# Mutational analysis of a helical minibinder against a DUF4625 protein

The starting design was a 63-residue minibinder of two helices joined by a loop. Its second helix lay across several strands and loops of the target, a DUF4625 domain-containing protein from Bacteroidota. All structures and binding outcomes described here were computed rather than measured.

Target sequence: MKQSYPIFGAYKLLTALLLAAPLSACDNLFGQEVARLPINVISKPGQEVVKETTLQLQQGEELAIWSDMDMAYDGEAPVRFQVQILQNGAPYQQLELDPTEKNVTVGEVKTSVNDKTSWSFTGKSGTLTAPTSGTYTFKARLVAAPNPSLVIKKAELVLKK

Starting design: QEEEEEEEEEEEERLLKKYKELEEKMKKGGNGELLFDELWKYSVERFYARMALKELRKRKRKQ

Co-folded model of the target and the binder:
């Protein structure tokens, strides 16, 4: 039946061969995921948390940067991703992304009751077009305004082509 | 009391100016004008300036 995942029944051998290629259609919505930075923890002075991944990009290739978020807080909780991009090992560009400023959003669920917010979504936060073919390294951290009630259940950057 | 109110207005003006300067600096950071650690430093300063402005304006409304 489905193929990148569990299948039952007598047609499994033939379907399994066909399913060696398929991915969930939802996984490929708005481009193909090629990397993920599972940051998930707010960086604080003396306790920096940086996640890193490296991609080969061709000149002119556009990479979308999506935020995959699940958070809860009382009041307000401004958060930002900060990304350093290296080109062939040398600093190239830096970005600050507000994951809540979303151009396109998938799977958004937001509940706000009595000043308590629970908010999950995947949203497009930015793009990069490679100026030259090369090796691109993405280093990212999550920073936030002080809010003792803020819980980050998930905060990841998803790179899509 | 009047001196206190005058000081609060001056502080609000300083904080608003600081916040706007930090916003501009953060916008220019993508052009390579800031180091990665500077981006974090200024982002934190911006968070605190915003919080201080909100707290000051809240106090002014009660006066």
């Amino acid at each position: 039946m489905k193929q990148s995942y569990p299948i039952f029944g007598a047609y499994k051998l033939l379907t399994a061969l066909l399913l060696a290629a398929p991915l969930s259609a939802c996984d490929n919505l708005f481009g193909q995921e090629v990397a993920r930075l599972p940051i998930n923890v707010i960086s604080k002075p003396g306790q920096e948390v940086v996640k890193e991944t490296t991609l080969q990009l061709q000149q002119g290739e556009e990479l979308a940067i999506w935020s995959d978020m699940d958070m809860a807080y009382d009041g307000e909780a401004p958060v930002r991703f900060q990304v350093q991009i290296l080109q062939n090992g040398a600093p190239y560009q830096q970005l600050e992304l507000d994951p809540t400023e979303k151009n396109v959003t998938v799977g958004e669920v937001k509940t706000s009751v009595n000043d308590k917010t629970s908010w999950s979504f995947t949203g497009k936060s930015g793009t990069l077009t490679a100026p030259t073919s090369g090796t691109y390294t993405f280093k990212a951290r999550l920073v936030a305004a002080p809010n003792p009630s803020l819980v980050i259940k998930k905060a990841e950057l998803v790179l899509k082509k | 009391q009047e001196e206190e109110e005058e000081e609060e207005e001056e502080e609000e003006e300083r904080l608003l100016k600081k916040y706007k300067e930090l916003e501009e600096k953060m916008k220019k950071g993508g052009n390579g004008e800031l180091l990665f650690d500077e981006l974090w430093k200024y982002s934190v300063e911006r968070f605190y300036a915003r919080m201080a402005l909100k707290e000051l304006r809240k106090r002014k409304r009660k006066q």

Binder F36 rested on the target strands around Q82, Q84 and R141, binder W40 lay against target K44, R141 and V143, and binder F47 covered target P78, R80 and V143 to A145. Binder R46 formed a salt bridge with target E96, as did binder R50 and K54 with target E76. Each trial introduced mutations into the best binder so far, termed the reference, and was compared with it.

## Trial 1: G30R + R50K + M51D

With G30R + R50K + M51D, the predicted association with the target seemed to hold. Binder K50 lost the salt bridge to target E76, D51 lost the packing against target P146, and R30 only grazed the surface. Binder G29 gained a backbone hydrogen bond to target Q94, so the lost contacts were perhaps minor or offset. The starting design remained the reference.

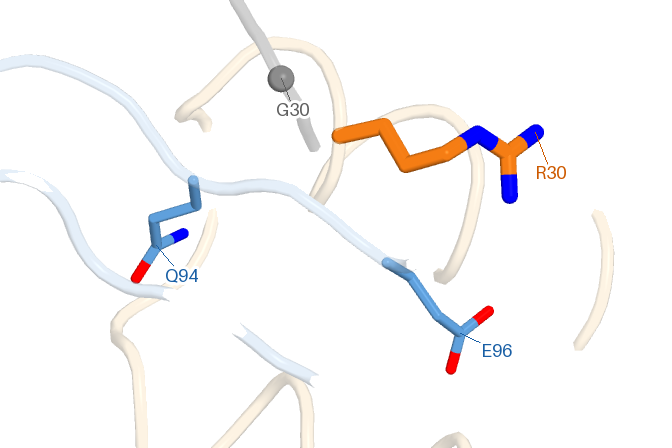
G30R near target Q94 and E96, with the old side chain in gray, the new one in orange and target residues in blue. The close-ups each come from a single predicted structure, whose polar contacts are dashed; a bond that most other predictions lack is treated as absent in the text.

## Trial 2: M26I + L35T + W40F

With M26I + L35T + W40F, the binder was predicted to bind more tightly. The smaller ring of binder F40 kept the tryptophan's partners and added target P45, while binder F36 reached target K139. Binder I26 and T35 behaved much like their predecessors. Phenylalanine may have fitted its site better, although its contribution was not isolated. All three mutations were carried forward in the new reference.

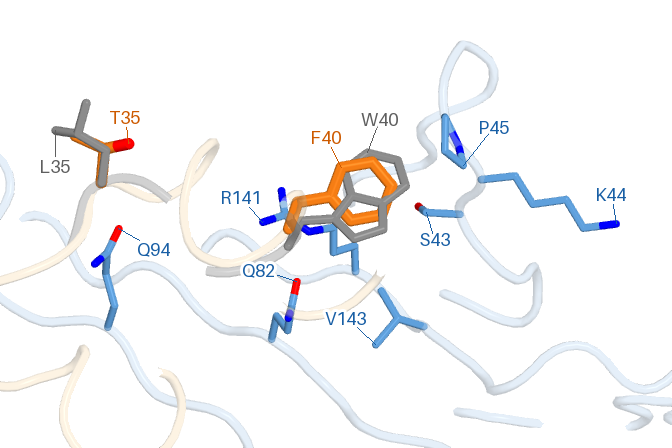
W40F and L35T among target S43, K44, P45, Q94, R141 and V143.

## Trial 3: L39M + M51Y + K54Y

The computed effect of L39M + M51Y + K54Y was favorable. Binder Y51 spread along the target loop from A145 to P148, where methionine had met only P146. Binder Y54 traded a salt bridge for packing against target G75 and E76, and M39 leaned on target Q94 while retaining the backbone hydrogen bond to Q82. Aromatic rings pack well against proline and exposed backbone, which may explain the shared gain. This design became the reference.

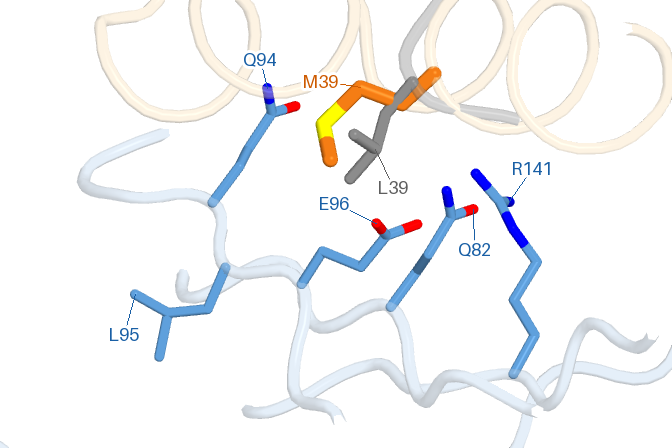
L39M beside target Q82, Q94, L95, E96 and R141.

## Trial 4: I26R + V44F + Y51L

Relative to the reference, I26R + V44F + Y51L greatly weakened the predicted association. Binder L51 only skimmed target A145 and P146, probably lacking the tyrosine's reach. Binder R26 gained a salt bridge to target E96 and F44 stayed against target P45, but these did not rescue the combination, which was discarded.

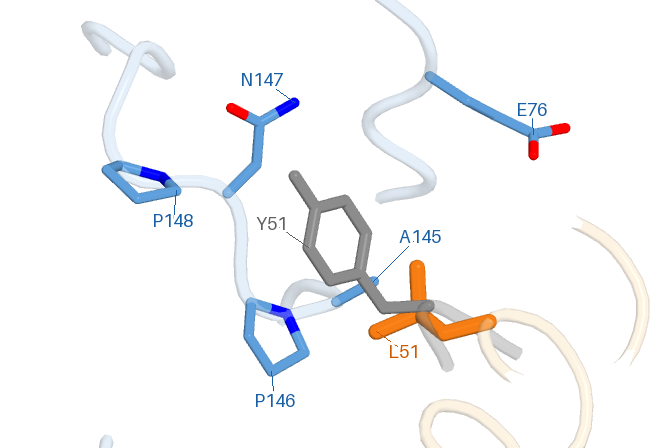
Y51L beside target E76 and A145 to P148.

## Trial 5: F40I + F47W + Y48N

For F40I + F47W + Y48N, the computed verdict was a loss. Binder W47, despite its size, lost target V79 and V143, and the shorter, polar N48 scarcely reached target P146. Binder I40 retained the phenylalanine's partners, so poorer packing at positions 47 and 48 was the likelier cause. The reference stood.

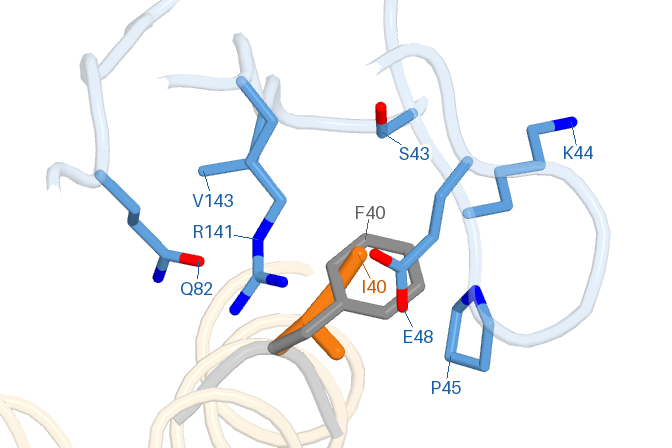
F40I among target S43, K44, P45, E48, R141 and V143.

## Trial 6: E23K + E24A + V44E

With E23K + E24A + V44E, the modelled association seemed unchanged, and the mutations were not kept. E23K removed a negative charge near target E96 without forming a lasting contact, and binder position 24 remained out of contact. Binder E44 lay against target P45 as valine had, while binder Y48 lost its packing with target P146. These peripheral positions appeared tolerant.

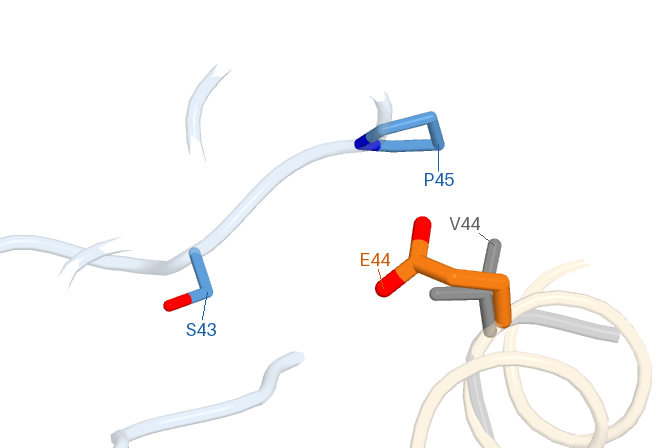
V44E beside target S43 and P45.

## Trial 7: T35I + R46E + Y51G

With T35I + R46E + Y51G, the binder was predicted to bind far less tightly. Binder E46 replaced a salt bridge to target E96 with a like-charge pairing. Binder G51 gave up the target loop around P146, and glycine also tends to destabilize helices. Either mutation could have outweighed the new packing of binder I35 against target Q94. None was retained.

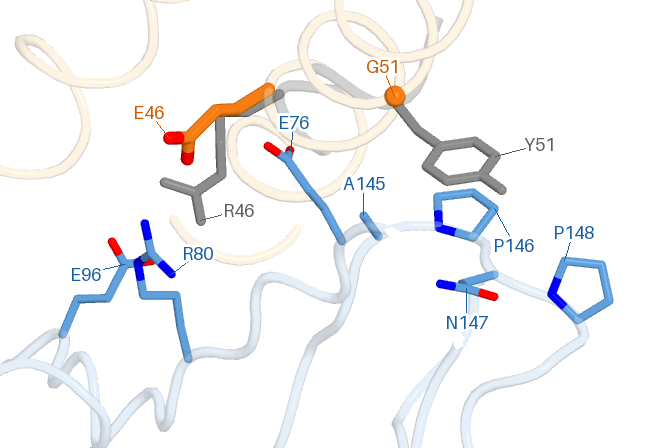
Y51G and R46E with target E76, R80, E96 and A145 to P148.

## Trial 8: F36W + F40M + F47V

The predicted effect of F36W + F40M + F47V was unfavorable, leaving the reference in place. Binder W36 gained a hydrogen bond to target E48 but lost Q94 and K139. Binder M40 lost target E48 and V143, and the small V47 lost target V79, R80 and V143. The new polar contact presumably could not repay thinner packing at all three sites.

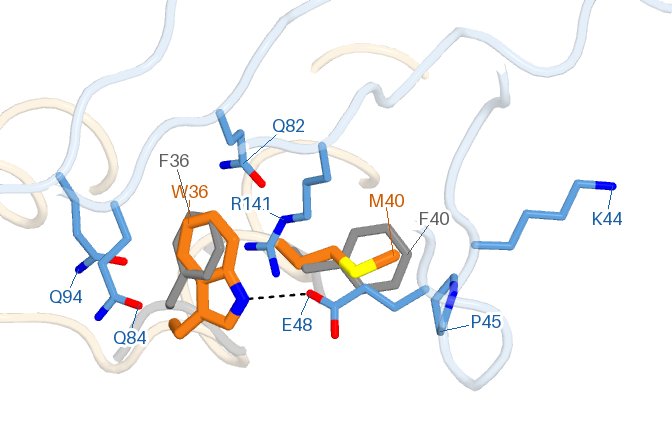
F36W and F40M among target K44, E48, Q82, Q84, Q94 and R141.

## Trial 9: G30Q + M39S + F40L

Relative to the reference, G30Q + M39S + F40L did not appreciably alter the predicted association and was not adopted. Binder L40 kept only target E48 and R141, and binder F36 lost target Q94. In possible compensation, binder Q30 packed against target Q94 and L95 and hydrogen-bonded to the E96 backbone, while binder S39 hydrogen-bonded to target Q94.

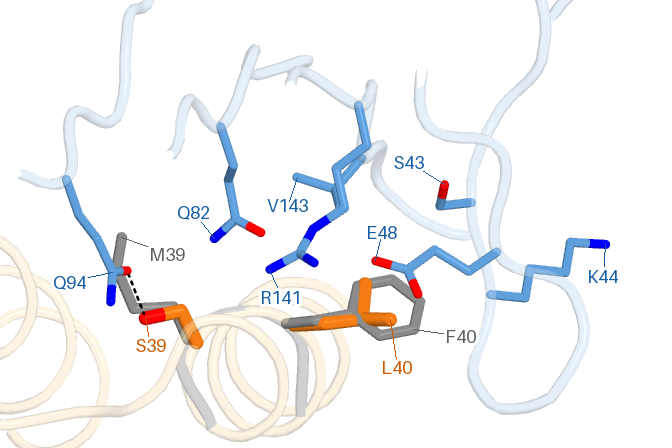
F40L and M39S with target E48, Q82, Q94, R141 and V143.

## Trial 10: S43M + F47L + R50E

For S43M + F47L + R50E, the computed verdict was neutral, and the reference stayed. Binder L47 lost target V79 and A145, and E50 lost the salt bridge to target E76. Binder M43, however, packed against target Q82, E96 and V143, which serine had only brushed. The longer side chain may have balanced those losses.

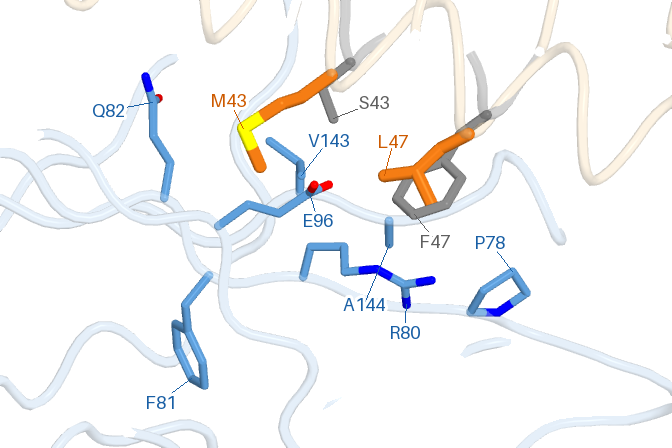
F47L and S43M among target P78, R80, Q82, E96, V143 and A144.

## Trial 11: I26H + F36W + F47T

With I26H + F36W + F47T, the modelled association seemed to deteriorate sharply. The small, polar T47 held only target A144 and A145, leaving much of a largely nonpolar patch uncovered. Binder W36 again lost packing with target Q94 and K139. A hydrogen bond from binder H26 to target E96 was apparently insufficient compensation, and the variant was dropped.

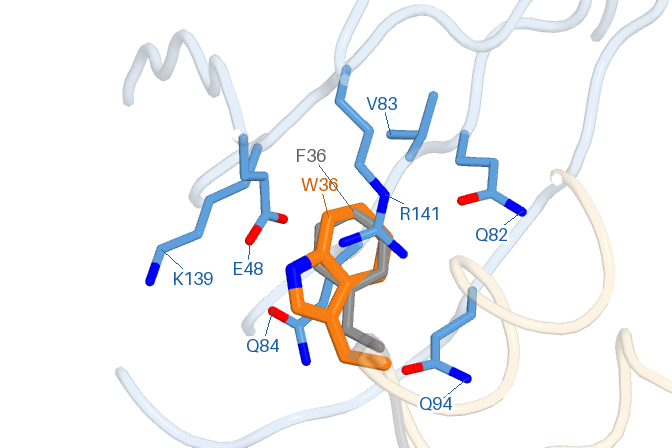
F36W among target Q82, V83, Q84, Q94, K139 and R141.

## Trial 12: F36A + F40Y + Y51F

With F36A + F40Y + Y51F, the binder was predicted to bind less tightly. Binder A36 made only glancing contact with the strands that phenylalanine had covered. By contrast, binder F51 preserved the packing along target A145 to P148, and Y40 kept most partners while hydrogen-bonding to the target K44 backbone. Removal of the ring at position 36 was thus the likeliest cause. The reference was unchanged.

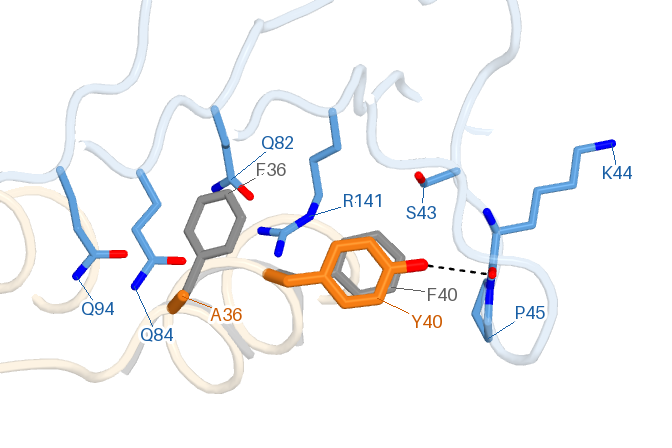
F40Y and F36A with target S43, K44, Q82, Q84, Q94 and R141.

## Trial 13: F36H + F47L + Y48I

The computed effect of F36H + F47L + Y48I was unfavorable. Binder H36 gained a hydrogen bond to target R141 but lost Q82, V83, Q94 and K139, suggesting that a smaller polar ring covered the strands poorly. Binder L47 also lost target V79 and R80, whereas I48 still met target P146. These mutations were set aside.

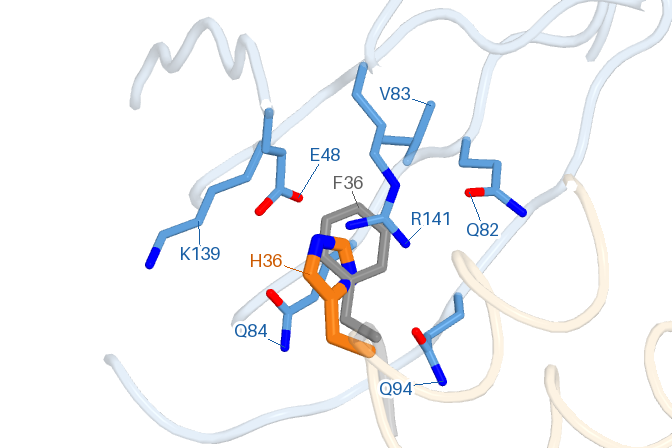
F36H among target Q82, V83, Q84, Q94, K139 and R141.

## Trial 14: F36L + S43R + R50Q

Relative to the reference, F36L + S43R + R50Q severely weakened the predicted association and was rejected. The binder could not be placed reliably, so no new contacts explained the result. The mutations removed the ring of binder F36 and the charge that had paired with target E76, and a bulky arginine at binder position 43 might have crowded the interface.

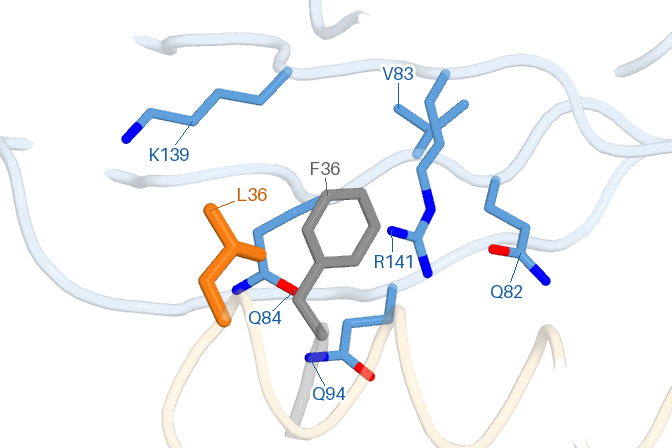
F36L with target Q82, V83, Q84, Q94, K139 and R141.

## Trial 15: F40W + F47L + R50E

For F40W + F47L + R50E, the computed verdict was a large loss, and the reference stood. Binder W40 reached target P45 and Q82 but lost V143, and binder M39 lost its backbone hydrogen bond to target Q82. Binder L47 shed target V79 and A145, while the salt bridge from position 50 switched from target E76 to R80. Because F47L + R50E had been tolerated alongside S43M, the decline pointed to the tryptophan, the absence of binder M43, or both.

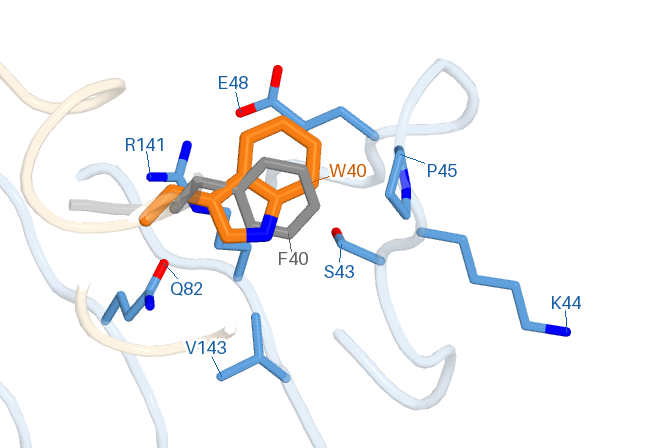
F40W among target S43, K44, P45, E48, Q82, R141 and V143.

## Trial 16: T35A + F40W + Y51M

With T35A + F40W + Y51M, the predicted association seemed to deteriorate. Binder M51 fell short of target N147 and P148. Binder W40 kept the phenylalanine's partners, but F36 lost target K139, and A35 still only grazed target Q94. Reduced coverage of the loop may have outweighed a new salt bridge between binder D37 and target R141. The mutations were not carried forward.

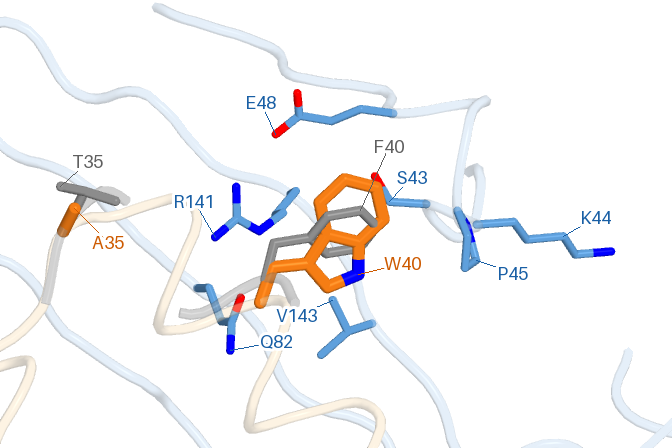
F40W and T35A with target S43, K44, P45, E48, R141 and V143.

## The final design

The best design arose in trial 3 and combined M26I + L35T + L39M + W40F + M51Y + K54Y. Its interface was modelled with confidence, and its predicted binding was far better than that of the starting design.

Final sequence: QEEEEEEEEEEEERLLKKYKELEEKIKKGGNGELTFDEMFKYSVERFYARYALYELRKRKRKQ

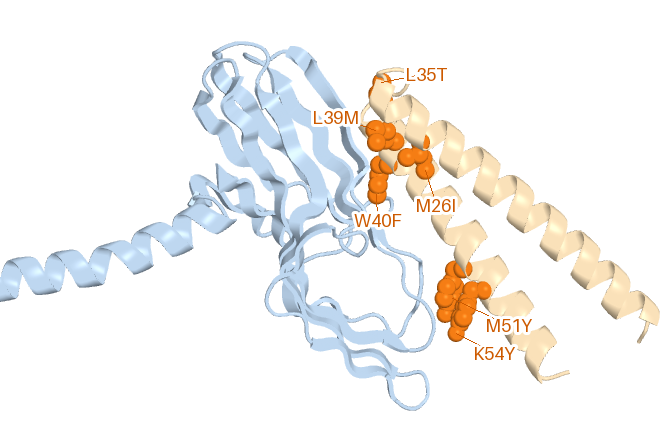
The whole final complex, with the target in pale blue, the binder in pale orange and side chains that differ from the start as orange spheres.

## What the target wants from a binder

The predictions favored a row of aromatic side chains along the second helix, although mutations were always combined and individual roles remained inferences. Phenylalanine suited binder position 36, on the target strands around Q82 and R141, and every variant replacing it fared worse. It also suited position 47, on the target patch around P78 and V143, where leucine was tolerated only alongside S43M. At binder position 40, phenylalanine appeared preferable to tryptophan, and leucine was tolerated in one combination. Position 51 appeared to need a ring spanning target A145 to P148 for its full contribution, and tyrosine at position 54 extended the packing to target G75 and E76.

Around this core, the favored design kept backbone hydrogen bonds to target Q82, Q94 and R141, and a positive binder R46 facing target E96. Binder positions 23, 24, 30, 44 and 50 accepted changes in some combinations. The predictions disfavored combinations with small or polar residues at positions 36 and 47, a return to tryptophan at 40, an acid at 46 or loss of the ring at 51. New hydrogen bonds and salt bridges accompanied several predicted losses, suggesting that they were seldom a substitute for broad, well-fitted packing.